# A helical minibinder on the strands and acidic loop of an S-protein homolog

The surface covered by this binder was a set of strands with aromatic, aliphatic and charged side chains, bordered by an aspartate-rich loop. It belonged to an S-protein homolog from Caryophyllales, possibly a single domain of the protein.

Target sequence: MKLIGIIKILLTLLLLFREANGWAIGPTHYEFNIENAMSDGVLNVHCMTNDDDLGLVRLPVHNNYTHGFDTQMFKATRYFCDLKAPGRVYKIFDTFRDMIEFVDHECGGRHCFWKAMDDGIYLFHIQKDKYFKKYDWSTYEPNNGDPLE

Starting binder: MEPSRKEIWKDFKKYFKEQAGKEPPSLEEFKEFAKKYPGLSEEYIESYHNAFNALLEEELKKQ

Computed backbone of the complex, before any changes:
């Protein structure tokens, strides 16, 4: 069996393995972005996974926090972020989940564009070319720097 | 050598997992544990407490 024949067989097996597993040659790359689109005030962004802490970031108005990552075939990828702003009640929520119900239906693509506005938290749907309000800031206790029990 | 954020995260995750089957730690109990990391701001510690209690609550619902 000639070297060229062996290479073709190996490439074919590698492609079949990739199709069956979805990770070996080209993992899927995603990003989420959080924009501070409020009229004033610094947005504290604290994003985490089940395994990692991305750190606390103080995000001025008109600034963006961007995090890119690759999903893994056999491990669920989930990011959740704690957002805190002056005069707004604290909100923690999932900024990314590796599910069709989130990526395809909510983000509309491989980029999840969030923005914090004075009245709540919005997510852009890429295919619909429109922001949808996902969360209200809470209407209770004005001491918004503290988490609720 | 200062611990990395990942090392701190793992330590806090372990602390909260050890509370499985018990009452979740109060913020004051967690602040006492977190004193081992004096470089963390109180705001940061409060954010951890909120996040881990939410994760622990999810885990208990699976049972």
């Amino acid at each position: 069996m000639k070297l060229i024949g062996i290479i073709k067989i190996l490439l074919t097996l590698l492609l079949l393995f990739r199709e069956a597993n979805g990770w070996a040659i080209g993992p899927t790359h995603y990003e989420f972005n959080i924009e501070n689109a409020m009229s004033d005030g610094v947005l504290n962004v604290h994003c985490m996974t089940n395994d990692d802490d991305l750190g606390l970031v103080r995000l001025p108005v008109h600034n963006n926090y961007t995090h890119g990552f690759d999903t893994q075939m056999f491990k669920a990828t989930r990011y959740f972020c704690d957002l805190k702003a002056p005069g707004r009640v604290y909100k923690i929520f999932d900024t990314f989940r590796d599910m069709i119900e989130f990526v395809d239906h909510e983000c509309g693509g491989r980029h999840c564009f969030w923005k914090a506005m004075d009245d709540g938290i919005y997510l852009f749907h890429i295919q619909k070319d429109k922001y949808f309000k996902k969360y209200d800031w809470s209407t209770y206790e004005p001491n918004n720097g503290d988490p609720l029990e | 050598m200062e611990p990395s954020r990942k090392e701190i995260w793992k330590d806090f995750k372990k602390y909260f997992k050890e509370q499985a089957g018990k009452e979740p730690p109060s913020l004051e109990e967690f602040k006492e544990f977190a004193k081992k990391y004096p470089g963390l701001s109180e705001e940061y510690i409060e954010s951890y407490h909120n996040a881990f209690n939410a994760l622990l609550e999810e885990e208990l619902k699976k049972q």

All structures and outcomes here were computed predictions, not laboratory measurements.

Of the binder's three helices, helix 1 lay along the target's acidic loop (N50 to D53), while helix 3 crossed the target's H46, M48 and F80. Each round mutated the parent, meaning the best design so far, and was compared with it.

## The acidic loop and the strand face

Round 1 introduced K10Q, replacing a helix 1 lysine that had no persistent target contact. The variant was superior by the score and became the parent. Q10 hydrogen-bonded to the backbone of target D51, plausibly securing the helix against the loop. Elsewhere, binder A54 met target I92, and binder E58 paired with target R97.

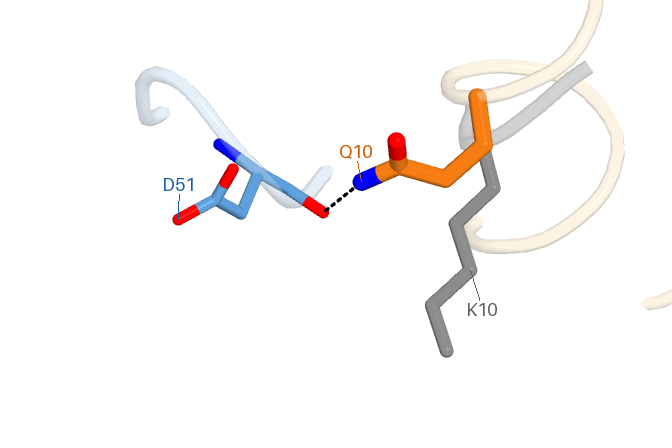
K10Q beside target D51, with the old side chain gray, the new one orange and the target blue. Each close-up shows one of several predicted models, with close polar atoms joined by dashes; the text follows the consensus of the predictions, so the two can differ.

Round 2 combined W9M and S47A. Binder W9 had rested on the target's M48, F80 and acidic loop, hydrogen-bonding to its backbone, while S47 in helix 3 had hydrogen-bonded to target H46 and D82. The pair was predicted to destabilize the complex greatly and was dropped. No reliable pose emerged. Both mutations removed a hydrogen-bond donor, and methionine also lacks the indole's broad face, so either could have been responsible.

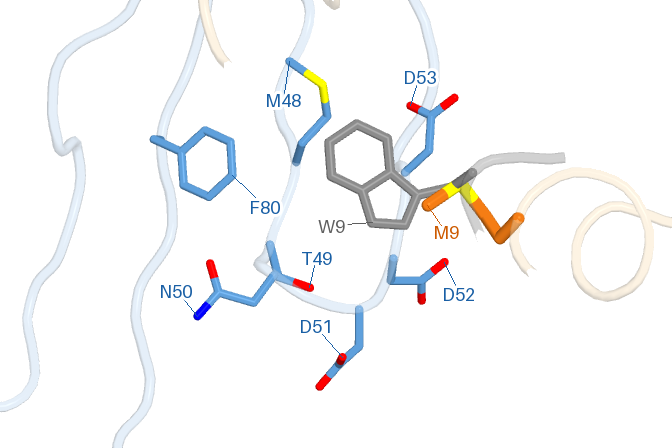
W9M laid onto the parent's pose, with target M48, T49 to D53 and F80.

Round 3 tried Q10L and E58N, at the residues bonded to the target's D51 backbone and R97, respectively. This variant was far inferior by the score and was discarded. Its placement was uncertain, perhaps because a leucine side chain cannot hydrogen-bond and a neutral asparagine cannot form a salt bridge.

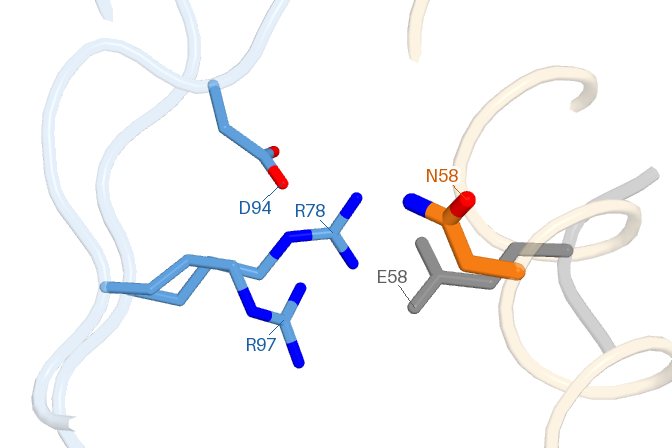
E58N with target R78, D94 and R97.

## Helix 3 across the strands

Round 4 paired R5N with A54F. In helix 1, R5 had touched target D53 and G55 and hydrogen-bonded to the D53 backbone; in helix 3, A54 had touched target I92. The mutations were predicted to stabilize the complex substantially, and both were carried forward. N5 retained only packing against D53, whereas F54 spread over target F80, I92 and F93. Covering that hydrophobic patch was the likely benefit, although neither mutation was tested alone.

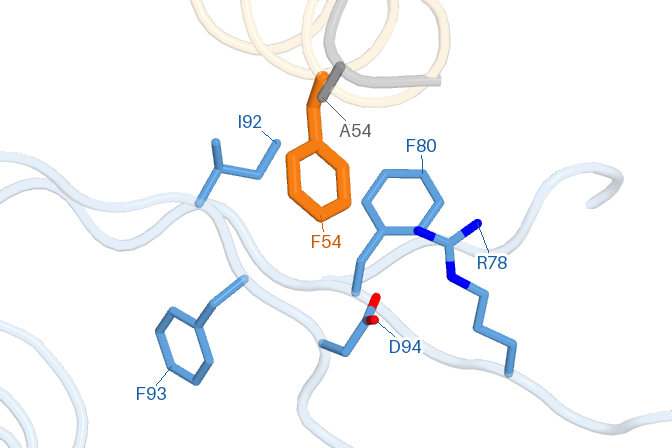
A54F among target R78, F80, I92, F93 and D94.

In round 5, the reversion N5R accompanied Y44D. Binder N5 had leaned on target D53, and Y44 of helix 3 had lain against target H46, D53 and L56, with a hydrogen bond to D53. The score was essentially level, so the parent stayed. R5 formed a salt bridge with D53, while D44 only grazed H46 and L56. A gain may have offset a loss, or neither position mattered much.

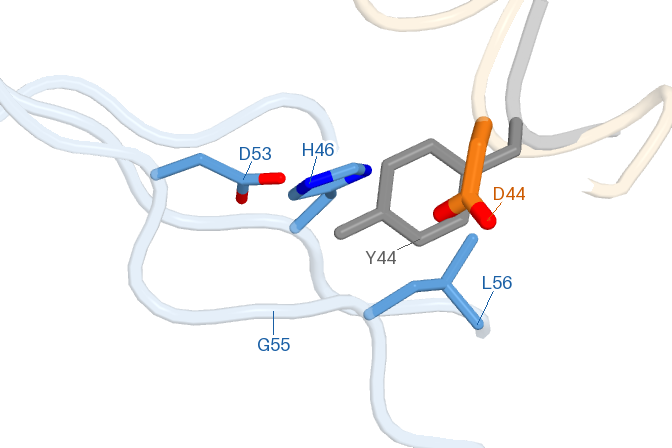
Y44D near target H46, D53, G55 and L56.

Round 6 made the single mutation F54M, at the ring covering target F80, I92 and F93. Predicted stability hardly moved, and F54 was retained. Methionine still reached F80 and I92, suggesting that hydrophobic bulk mattered more here than aromaticity.

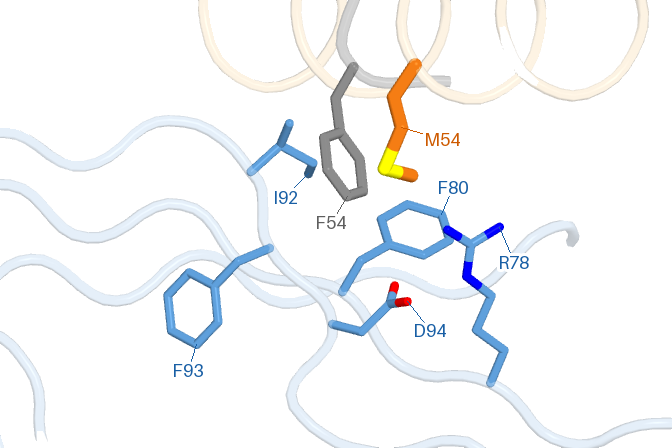
F54M with target R78, F80, I92, F93 and D94.

Round 7 brought K31R, at a helix 2 position without lasting contacts, and Y44T, at the tyrosine against target H46, D53 and L56. The result was superior by the score and became the parent. R31 stayed clear of the target, and T44 touched only H46. However, binder L27, E43 and S47 gained packing against target G145, L56 and D82, respectively. The smaller threonine may have let the binder settle differently, but its effect was not separated from that of K31R.

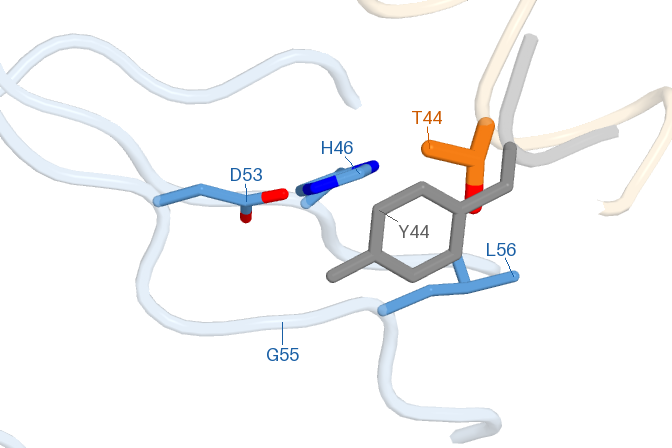
Y44T with target H46, D53, G55 and L56.

## Helix 2 and the surrounding positions

Round 8 tested F12M, at a helix 1 residue with no regular target partner. It was comparable by the score and was not kept. M12 also made no lasting contact, and was apparently an adequate hydrophobic substitute.

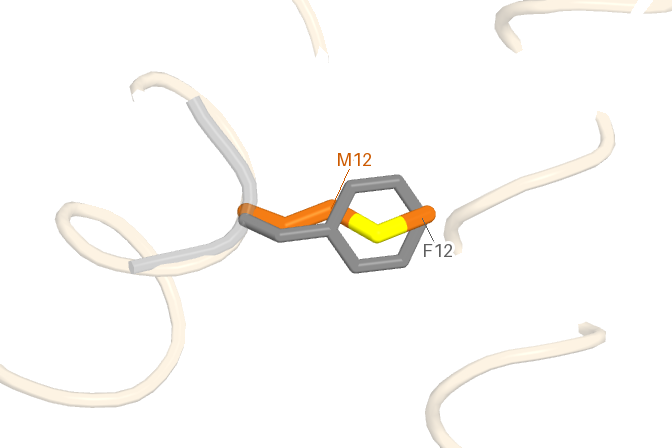
F12M, with no target residue near enough to draw.

Round 9 combined P25A, in the loop before helix 2, with K61A, near the end of helix 3. Neither original residue had consistently touched the target. The variant was predicted to destabilize the complex severely and was set aside. It had no dependable pose, which the contacts did not explain. The proline may have helped hold the binder's shape.

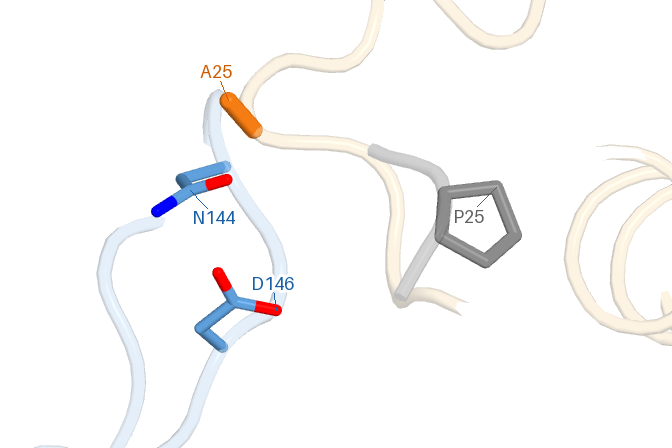
P25A laid onto the parent's pose, near target N144 and D146.

In round 10, K17E altered a helix 1 residue without firm contacts, and H49A a helix 3 residue that brushed target N144, G145 and D146. The score showed no real difference, and the parent stood. Neither new residue engaged the target, so the histidine's glancing contacts seemed dispensable.

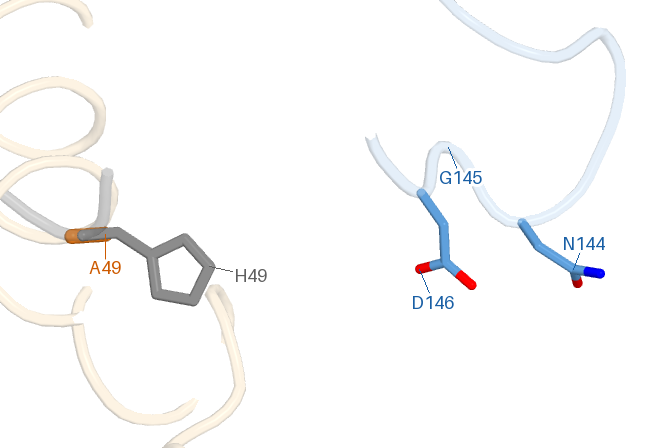
H49A near target N144, G145 and D146.

Round 11 repeated K17E, now with G21L in the following loop; neither position had held a target contact. The variant was on a par with the parent and was not adopted. Both new side chains remained off the interface, which probably explained the tolerance.

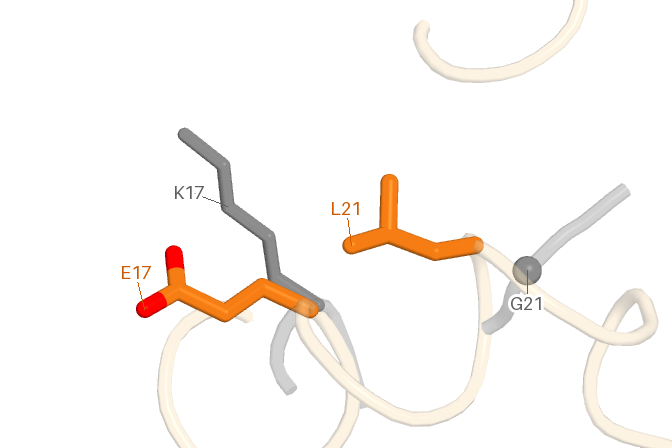
K17E and G21L, with no target residue close enough to show.

Round 12 placed F33H in helix 2, where the phenylalanine had no stable target contact. Predicted stability was about unchanged, and F33 stayed. The histidine likewise found no partner on the target.

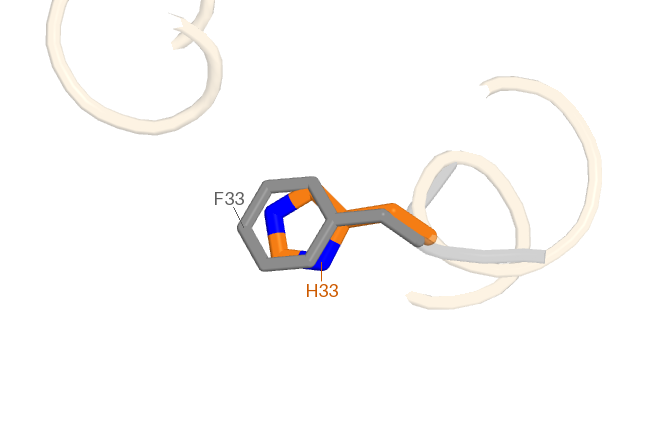
F33H, with no target residue within drawing range.

## The acidic loop and the neighboring hydrophobic surface

Round 13 joined Q10F with E28L. Binder Q10 had packed against target D51 and hydrogen-bonded to its backbone, while E28 in helix 2 had no steady partner. By the score the variant was far inferior, and it was dropped. No trustworthy pose was found. As in round 3, a nonpolar residue at position 10 had lost the means to bond to the loop, though both rounds included a second mutation.

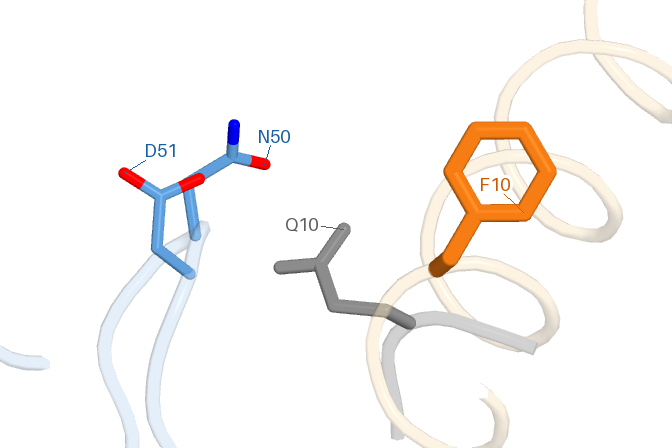
Q10F laid onto the parent's pose, beside target N50 and D51.

Round 14 changed the same E28 with E28R and added Y48W, at a helix 3 tyrosine that touched target M48 and hydrogen-bonded to D53. Strong destabilization was predicted, so the parent was retained. R28 merely skimmed target G145, D146 and P147. W48 kept a hydrogen bond to D53 but lost M48, and binder W9 lost both M48 and its bond to the T49 backbone. The larger ring may have disturbed the seating of helix 1.

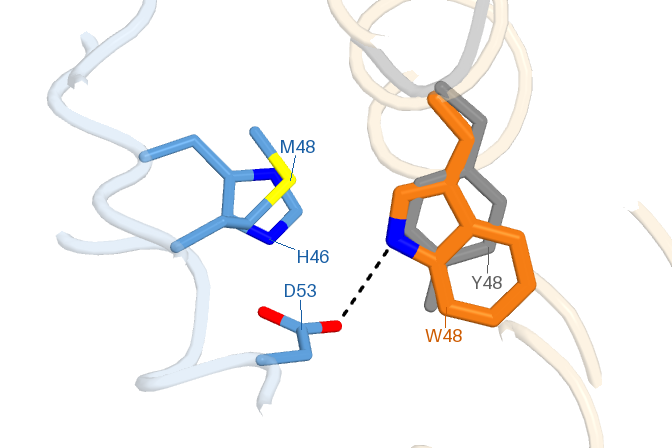
Y48W with target H46, M48 and D53.

Round 15 tried W9K and L27S. Binder W9 had packed against target M48 and D52 and bonded to the T49 and N50 backbone. L27, in helix 2, had touched target G145 and shared a backbone hydrogen bond with N144. The pair proved greatly inferior by the score and was rejected. K9 only grazed D51, S27 scarcely reached its loop, and binder K6 and Q10 lost their bonds to target D52 and D51. A positive charge was apparently no substitute for the indole, even beside aspartates, although L27S may have contributed.

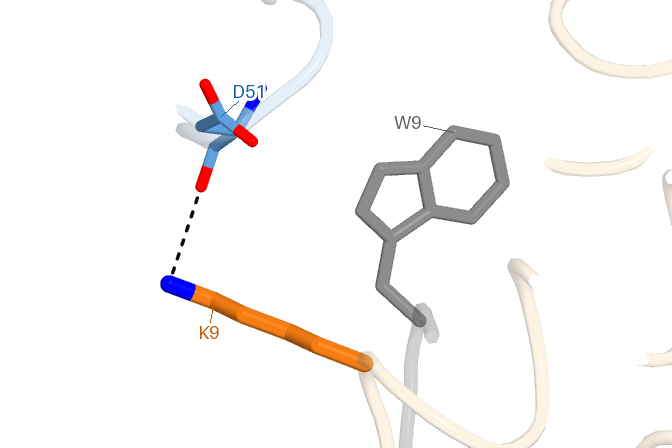
W9K near target D51, with the old binder laid onto the new pose.

Round 16 combined W9N, at that same tryptophan, with K13Q, at a helix 1 lysine hydrogen-bonded to the target's N50 backbone. The mutations were predicted to destabilize the complex and were not kept. N9 made only marginal contact with target M48, and Q13 made none that lasted. These shorter side chains probably could not maintain the hold on the loop.

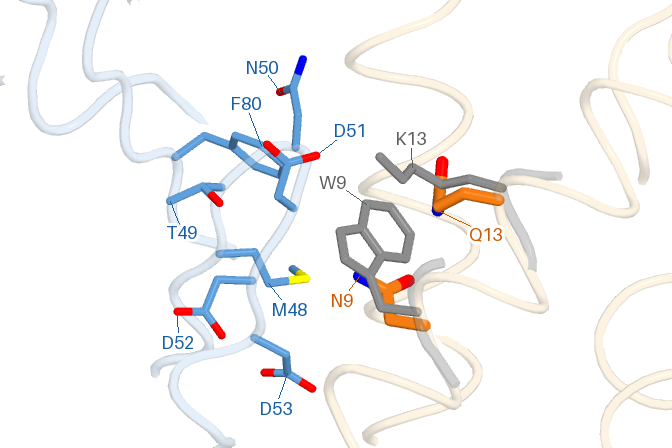
W9N and K13Q with target M48, T49 to D53 and F80.

Round 17 introduced L27T and F54N. Binder L27 had met target N144 and G145, and F54 had covered target F80, I92, F93 and D94. The variant was much inferior by the score, leaving the parent in place. T27 lost its hold on the target. N54 hydrogen-bonded to target R78 and touched I92, but no longer covered F80 or F93. Since methionine had been tolerated there, the loss of hydrophobic cover was a likely cause, alongside the lost L27 contacts.

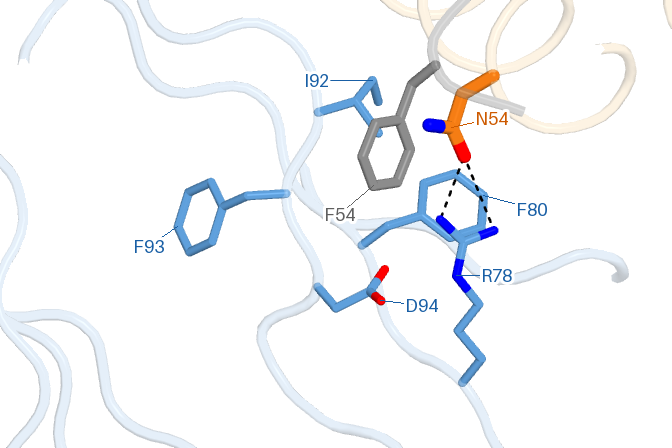
F54N with target R78, F80, I92, F93 and D94.

## What the predictions favored

The best design came from round 7 and carried R5N, K10Q, K31R, Y44T and A54F. It was far superior to the start by the score, with a confidently predicted interface.

Final binder: MEPSNKEIWQDFKKYFKEQAGKEPPSLEEFREFAKKYPGLSEETIESYHNAFNFLLEEELKKQ

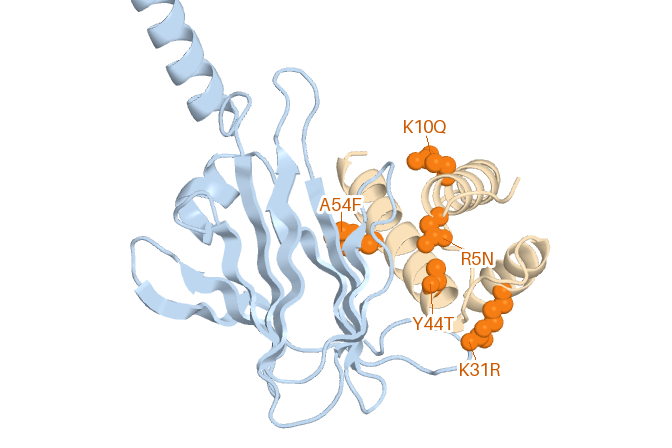
The final complex, with the target pale blue, the binder pale orange and side chains that differ from the start as orange spheres.

Along the target's acidic loop, the predictions favored side chains that hydrogen-bond to the backbone: binder W9, Q10 and K13, with W9 also packing against target M48. On the strands, they favored a large hydrophobic residue at binder position 54, either phenylalanine or methionine, over target F80 and I92. Polar contacts flanked that patch: binder S47 with target H46 and D82, binder Y48 with target D53, and binder E58 with target R78 and R97. Binder L27 added contact with target N144 and G145.

Binder position 44 did not need a large ring, and positions 12, 17, 21, 33 and 49 tolerated the substitutions tried. The predictions argued against replacing W9, making position 10 nonpolar, enlarging Y48, or putting small polar residues at 27 and 54. They also urged caution with S47A, E58N, P25A and K61A. All these warnings came from paired mutations, so individual blame remained an inference.